# A helical minibinder against a DUF3168 domain-containing protein

An isoleucine flanked by aspartates, in a loop of the target, is the most distinctive residue of this site. The target is a DUF3168 domain-containing protein from Bacillaceae, and the binder is a 94-residue minibinder. Every structure and binding outcome described here is computed rather than measured.

Target sequence: MKRTSLWSLQQALYERLMSDNLLNKKITGVFDEVIEGTPYPYVTIGEPTVLPFETKTSFGEEVAIVLHCWSQYPGKKEAFEILNLILGAITKSPLVITGGFSLLKTELEQMTVIIDIDDVTRHGIIRLKFYINN

Starting binder sequence: MRRTLRKLLRLAARLERKLDRVARSSSSSSRDRRARRQKIFELRFMIRRLQFKSRRLLRRANDDDDDEDLRRDIRKLMRYLQKIKRRIERLARQ

Modelled complex:
């Protein structure tokens, strides 16, 4: 493995989320670091994990990224709506990744909403896996 | 800030009780194992959220430097949360 696509993928993901009109009408912002007082609902991008592979056909990377939404609307409706908008934004067209990398496939691994320990905050979680050819 | 500290302590204790129940839960069937894995998944996010809130509280207490006992108590909370986190991680490896 010569180099990692991590930075290029993360930039492409952030730009796609920030540019999607449907998502941005429903949230106050997309952040990698949350400041106290940030108004709900919002989205955060979790730390990515890179899994190198060369199992069958190529030298590449599996990159797993967890995206989060944070909502205080009662029930799980708003959180799931936002998770579906995140999925739509990311999958409506292939992400454009710079740096000579090719996006081969995007998979949805998990989508769930949990009620946080405070019984008020709804934490939406979407885990995506990206397969990238170096 | 003491009111926030007391709230975080109550939530930490609630999280620990939830962890204790998961640690004692059945893993004998595939349904039970899936349910147990889901509960562990939720615990991992809840502890990270409490740790985040406790670090933020410490930063606030550091900016208002009149109460050394408060800062000591917040650091005690942070050590307690770290202990809970280590228990959750051990459970996740089983």
């Amino acid at each position: 493995m010569k180099r990692t696509s991590l930075w290029s993928l993360q930039q492409a993901l952030y730009e796609r989320l920030m540019s999607d009109n449907l998502l941005n009408k429903k949230i106050t912002g997309v952040f990698d670091e949350v400041i106290e007082g940030t108004p709900y609902p919002y989205v955060t991008i979790g730390e990515p994990t890179v899994l190198p592979f060369e199992t069958k056909t190529s030298f590449g990377e599996e990159v797993a990224i967890v995206l989060h939404c944070w909502s205080q609307y009662p029930g799980k409706k708003e959180a799931f709506e936002i998770l579906n908008l995140i999925l739509g934004a990311i999958t409506k067209s292939p992400l454009v990744i710079t740096g000579g990398f090719s996006l081969l496939k995007t998979e949805l691994e998990q989508m769930t909403v949990i009620i946080d320990i405070d019984d008020v905050t709804r934490h939406g979680i979407i885990r995506l896996k990206f397969y990238i050819n170096n | 800030m003491r009111r926030t500290l007391r709230k975080l302590l109550r939530l930490a204790a609630r999280l620990e009780r939830k962890l204790d129940r998961v640690a004692r839960s059945s893993s004998s069937s595939s349904r039970d194992r899936r349910a147990r894995r889901q509960k562990i998944f939720e615990l991992r996010f809840m502890i990270r959220r409490l740790q985040f809130k406790s670090r933020r509280l410490l930063r606030r207490a550091n900016d208002d430097d009149d109460d050394e006992d408060l800062r000591r108590d917040i650091r005690k909370l942070m050590r307690y949360l770290q202990k809970i986190k280590r228990r959750i991680e051990r459970l996740a490896r089983q």

That isoleucine is the target's Ile117, and the binder's first two helices close around it. Helix 2 also lies across neighboring target strands. Each variant is made from the running best, initially the starting design, and compared with it.

## Arg14 to Lys and Met46 to Ala

The binder's Arg14, on helix 1, touches target Ile117, hydrogen-bonds to its backbone and forms a salt bridge with Asp119. Met46 meets the same isoleucine from helix 2. With both mutated, predicted affinity decreases.

Lysine keeps the arginine's contacts, but alanine only grazes Ile117, and binder Leu11 loses target Asp118. Thinner hydrophobic cover on Ile117 is a plausible cause, though neither mutation is tested alone.

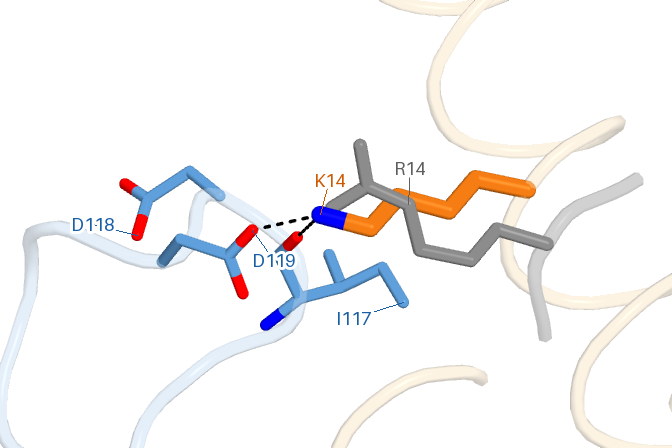
Arg14 to Lys near target Ile117, Asp118 and Asp119, with the old side chain in gray, the new one in orange and target residues in blue. These views use one predicted model apiece and draw its polar contacts as dashes; the text goes by what most predictions agree on, which may be fewer bonds.

## Phe45 to Ile

Phe45, on binder helix 2, rests against the target's strand residues His68, His123 and Ile125. The isoleucine variant ranks lower.

The new side chain touches target Ile114 and Ile125 but neither histidine, and binder Arg49 loses its hydrogen bond to target Tyr40. A side chain that branches close to the backbone may sit awkwardly here and disturb its neighbor.

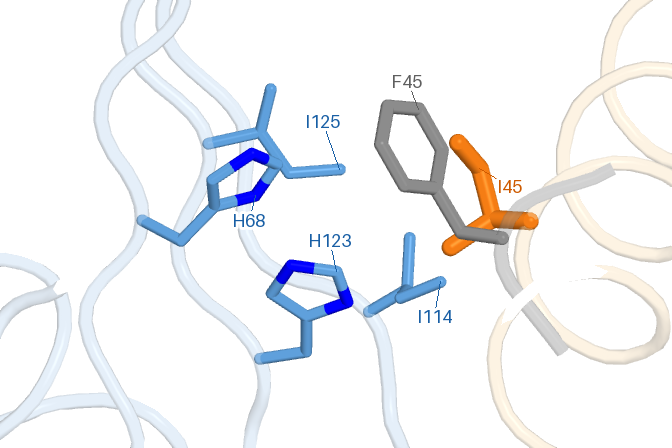
Phe45 to Ile with target His68, Ile114, His123 and Ile125.

## Phe45 to Arg

The same binder phenylalanine, lying against the target's histidines and Ile125, now becomes arginine. Computed binding goes down sharply.

The binder cannot be placed reliably, so there are no new contacts to read. A long, charged side chain is probably hard to bury against this partly hydrophobic patch.

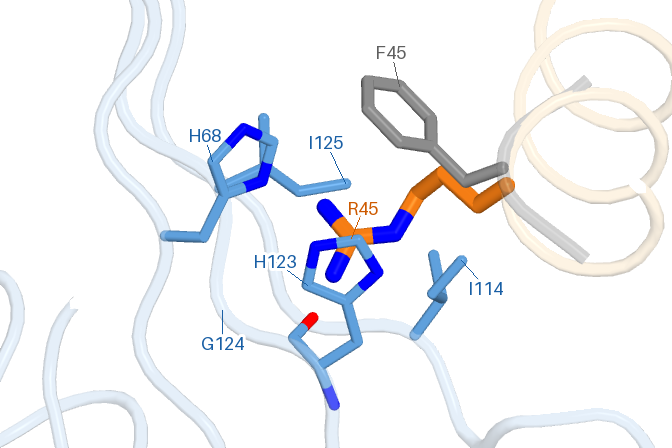
Phe45 to Arg, laid onto the earlier design's pose, with target His68, Ile114, His123, Gly124 and Ile125.

## Met46 to Ser and Arg49 to His

Binder Met46 covers target Ile117. One turn along helix 2, Arg49 leans on the target's Trp70, hydrogen-bonds to Tyr40 and pairs with Asp116. Predicted affinity is far lower for this double mutation.

The model finds no dependable binding arrangement. Small, polar serine could leave Ile117 exposed, which would agree with the alanine variant, but its effect cannot be separated from the histidine's.

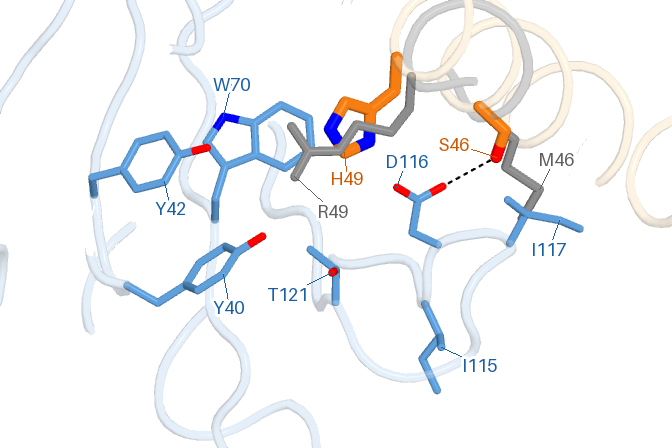
Arg49 to His and Met46 to Ser, with target residues including Tyr40, Trp70, Asp116 and Ile117.

## Phe41 to Leu

Phe41 of binder helix 2 spreads over the target's strand residues Gln110, Thr112 and Ile125. With leucine in its place, predicted affinity decreases.

Leucine makes only a glancing contact with Gln110, and binder Leu11 slips off target Asp118. Hydrophobicity alone seems insufficient here: the patch probably needs the ring's reach and flat face.

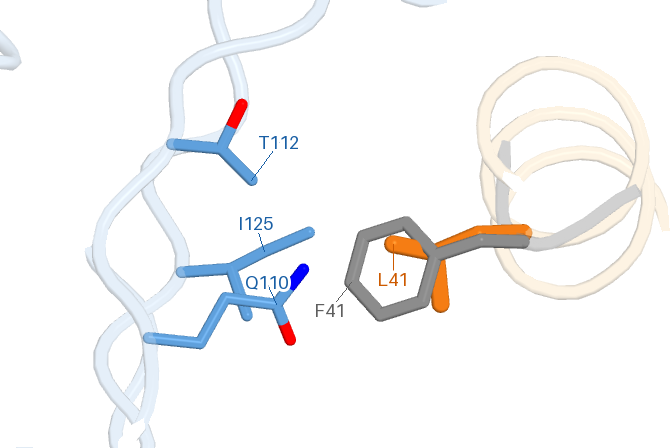
Phe41 to Leu with target Gln110, Thr112 and Ile125.

## Phe52 to Trp and Lys53 to Glu

Both positions lie on binder helix 2, where Phe52 brushes target Val34 and Lys53 brushes target Asp118. The variant ranks lower.

Tryptophan makes fuller contact with Val34, while glutamate has no lasting partner. Placing a negative charge near the acidic loop may cost more than the larger ring gains, although the pair leaves that unresolved.

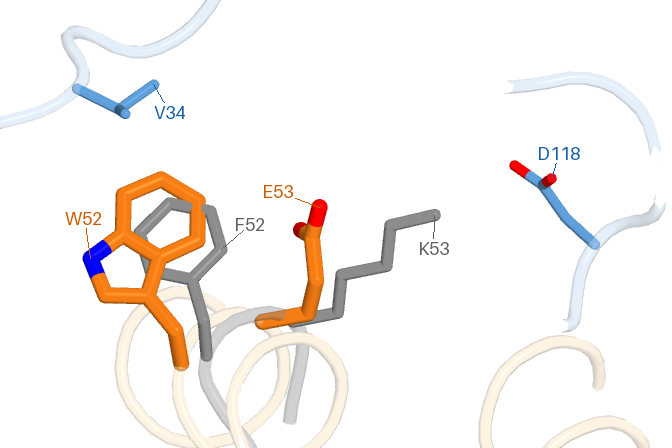
Phe52 to Trp and Lys53 to Glu with target Val34 and Asp118.

## Lys18 to Arg

Lys18, on binder helix 1, lies alongside target Ile117. When it becomes arginine, predicted affinity increases, and this variant takes over as the running best.

Arg18 keeps the Ile117 contact and adds a salt bridge to target Asp119. Its longer reach and broad guanidinium group likely let it serve both the hydrophobic and the acidic parts of the loop. The gain comes even though binder Arg56 loses its salt bridge to target Glu36.

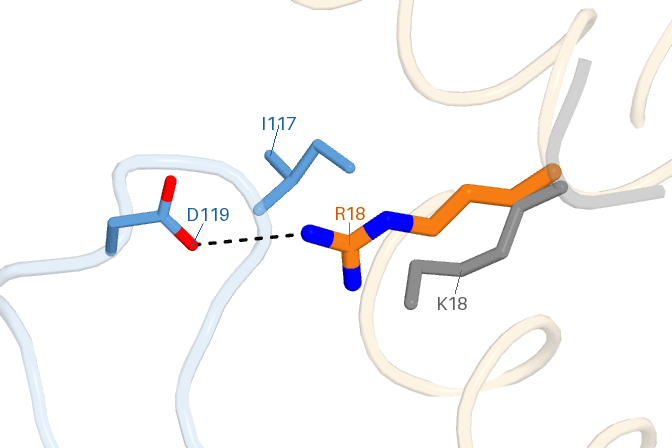
Lys18 to Arg with target Ile117 and Asp119.

## Phe41 to Leu and Arg56 to Glu

In the new running best, binder Phe41 still covers target Gln110, Thr112 and Ile125, while Arg56, farther along helix 2, rests against target Glu36. Mutating both sends computed binding down steeply.

Leu41 again hardly reaches Gln110, and Glu56 scarcely meets Glu36. Binder Gln38 gains a hydrogen bond to target Gln110, and binder Arg49 trades a hydrogen bond with target Tyr42 for a salt bridge with Asp116. Leucine already ranked lower alone, and repulsion between the glutamates may deepen the loss.

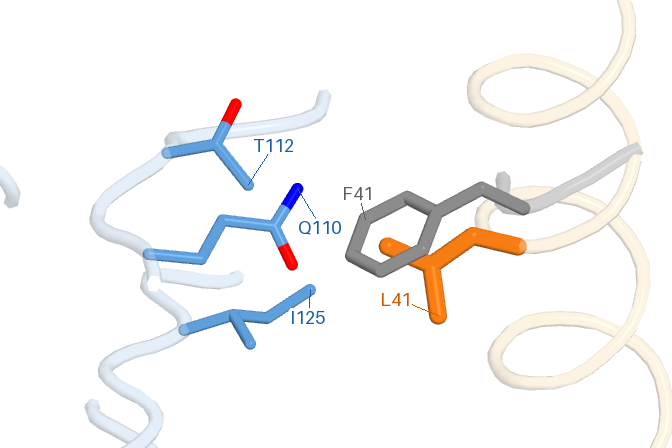
Phe41 to Leu beside target Gln110, Thr112 and Ile125.

## Asp20 to Ala and Asn62 to Gln

Neither the binder's Asp20, on helix 1, nor its Asn62, on helix 2, makes a persistent contact with the target. Predicted affinity is essentially unchanged.

The replacements also stay clear of the target, which probably explains the tolerance. They are not carried forward.

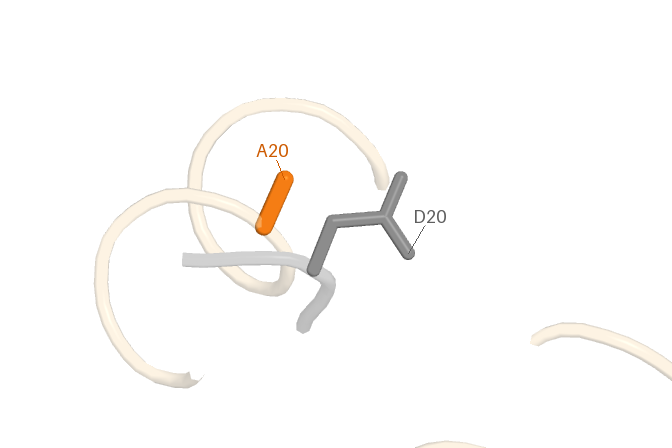
Asp20 to Ala, with no target residue close enough to be drawn.

## Glu42 to Leu

Glu42, on binder helix 2, lies against the target's strand residue Ile114. The leucine variant ranks far lower.

No trustworthy pose emerges. Leucine might seem a natural partner for isoleucine, and the original contact does not explain the loss. Glutamate's unbranched stem or its charge may matter.

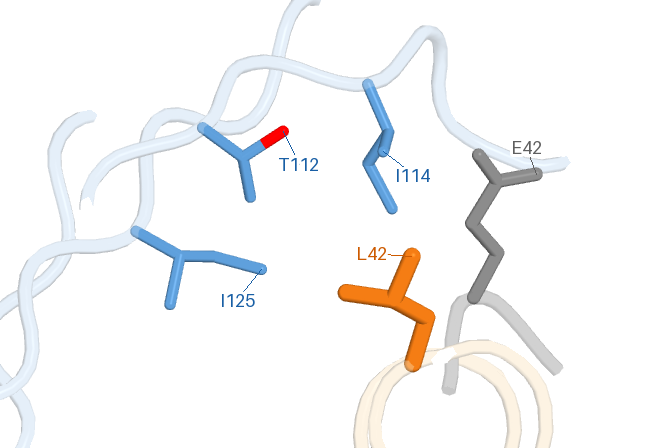
Glu42 to Leu with target Thr112, Ile114 and Ile125.

## Phe41 to Ile and Arg49 to Lys

Binder Phe41 sits on target Gln110, Thr112 and Ile125. In the running best, binder Arg49 touches the target's Trp70 and hydrogen-bonds to Tyr40 and Tyr42. Predicted affinity decreases greatly.

The binder's placement becomes uncertain. Isoleucine, like leucine, lacks the ring at position 41, and lysine offers no flat group to lay against Trp70. Either change, or both, could be responsible.

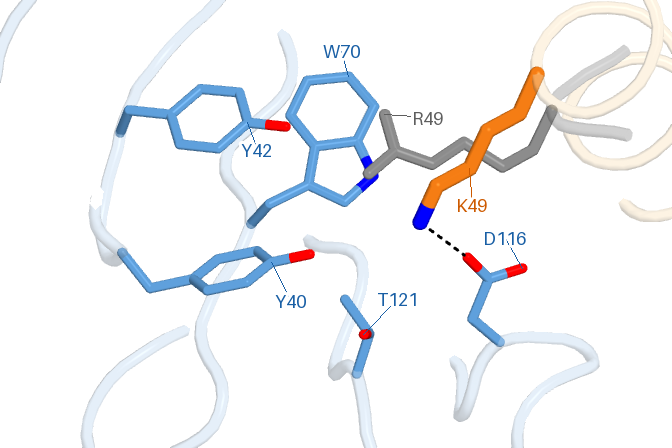
Arg49 to Lys with target Tyr40, Tyr42, Trp70, Asp116 and Thr121.

## Leu11 to Ile and Arg60 to Leu

Leu11 on binder helix 1 touches target Ile117 and Asp118, while Arg60 on helix 2 lies against target Glu36 and forms a salt bridge with it. Computed binding goes far down.

The prediction does not settle on a credible complex. Leucine at position 60 cannot make the salt bridge, and isoleucine at 11 may fit the loop less well, but their shares of the loss are unknown.

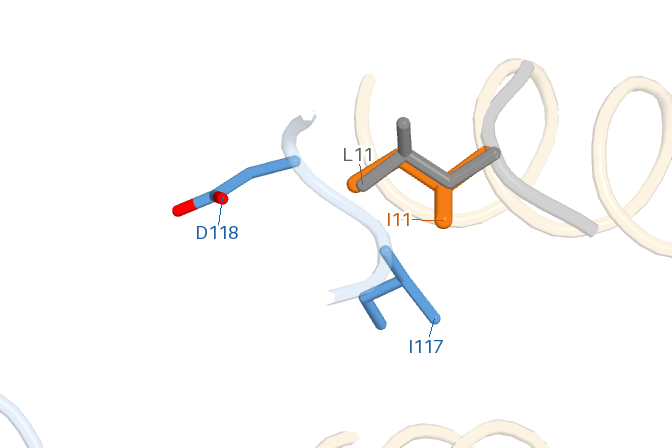
Leu11 to Ile with target Ile117 and Asp118.

## Arg14 to Tyr and Phe45 to Trp

Binder Arg14 holds the target loop at Ile117 and Asp119, and Phe45 now contacts target His68, Ile114, His123 and Ile125. The variant ranks much lower.

Its pose is too uncertain to interpret. Tyrosine removes a positive charge beside Asp119, and tryptophan may crowd the strands, so there are two possible causes.

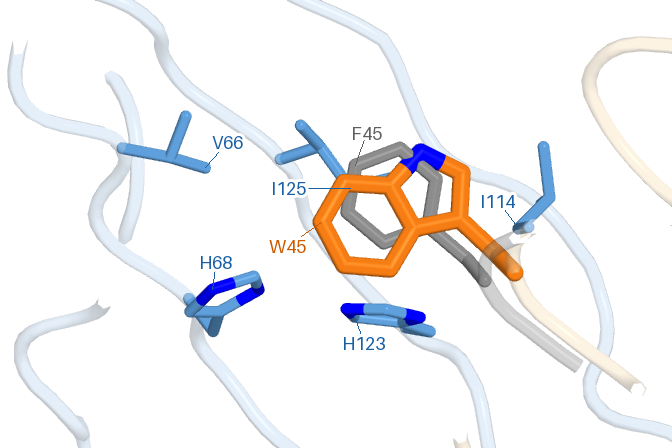
Phe45 to Trp with target Val66, His68, Ile114, His123 and Ile125.

## Arg56 to Thr

Binder Arg56 touches target Glu36 in the running best without forming a salt bridge. With threonine, predicted affinity stays about the same, and the arginine is retained.

Thr56 still touches Glu36. A positive charge therefore seems dispensable here, perhaps because binder Arg60 already pairs with that glutamate.

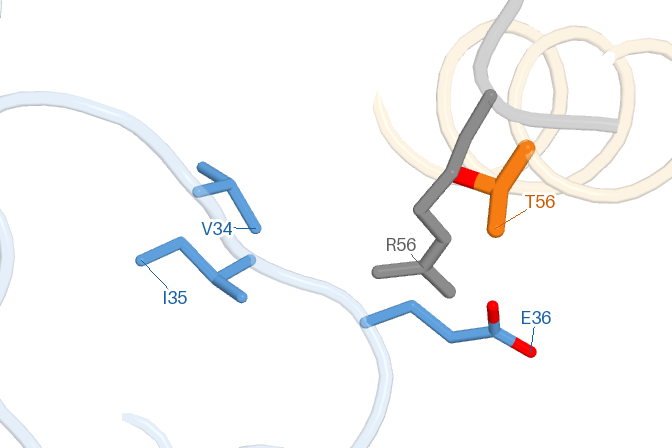
Arg56 to Thr with target Val34, Ile35 and Glu36.

## Arg14 to His and Phe52 to Asn

Binder Arg14 hydrogen-bonds to the backbone of target Ile117 and pairs with Asp119, while Phe52 now rests on target Val34. Predicted affinity is much lower after the two mutations.

His14 still touches Ile117 but makes neither polar link, and Asn52 leaves Val34. Binder Arg60 loses its salt bridge to target Glu36, and Arg49 exchanges its hydrogen bond to target Tyr42 for a salt bridge with Asp116. Weakened contacts on both target loops probably add up.

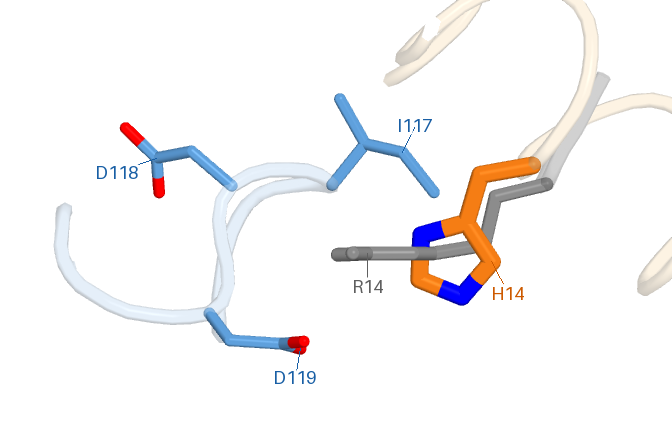
Arg14 to His with target Ile117, Asp118 and Asp119.

## Phe45 to Gln and Arg49 to His

These binder residues sit a turn apart on helix 2. Phe45 lies against target His68, Ile114, His123 and Ile125, and Arg49 against Trp70, with hydrogen bonds to Tyr40 and Tyr42. Computed binding goes up, and both mutations enter the running best.

Gln45 keeps Ile114 and Ile125 but gives up the histidines. His49 stays on Trp70 and hydrogen-bonds to Asp116 in place of the tyrosines. The two smaller side chains may settle well together, although the contacts do not fully explain the gain and neither mutation is isolated. His49 also appeared in a far lower-ranked variant alongside Ser46, so its surroundings evidently matter.

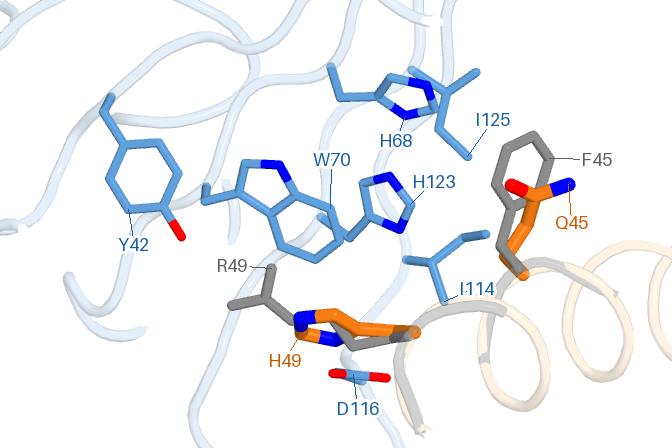
Phe45 to Gln and Arg49 to His, with target residues including Trp70, Ile114, Asp116 and Ile125.

## The overall best design

The best design carries Lys18 to Arg, Phe45 to Gln and Arg49 to His. It ranks far higher than the start, and its interface is predicted with confidence.

Final binder sequence: MRRTLRKLLRLAARLERRLDRVARSSSSSSRDRRARRQKIFELRQMIRHLQFKSRRLLRRANDDDDDEDLRRDIRKLMRYLQKIKRRIERLARQ

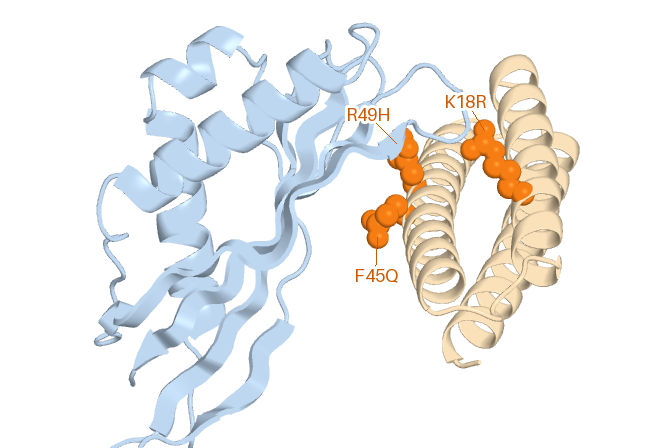
The final complex, with the target in pale blue, the binder in pale orange and side chains that differ from the start as orange spheres.

## What this target wants from a binder

The predictions favor enclosing target Ile117 with the binder's Leu11, Leu15, Met46 and Leu50, while Arg14 and Arg18 lie against it and reach Asp119. Arginine at 18 is the one gain traced to a single mutation. Variants that shrink Met46 or remove the charge at 14 rank lower, though always with a second mutation present.

On the target's strands, the predictions favor phenylalanine at binder position 41 and glutamate at 42, and leucine is disfavored at both. Position 45 need not be aromatic: glutamine there is favored together with histidine at 49, which meets target Trp70 and Asp116. That pair is best kept intact, and isoleucine and arginine are best avoided at 45.

At the target's other loop, the final design pairs binder Arg59 with Glu33 and Arg60 with Glu36, while position 56 tolerates neutral threonine. Both variants that introduce a glutamate near the target's acidic loops, at binder position 53 or 56, rank lower, so the predictions tentatively favor keeping this stretch of helix 2 positive or neutral.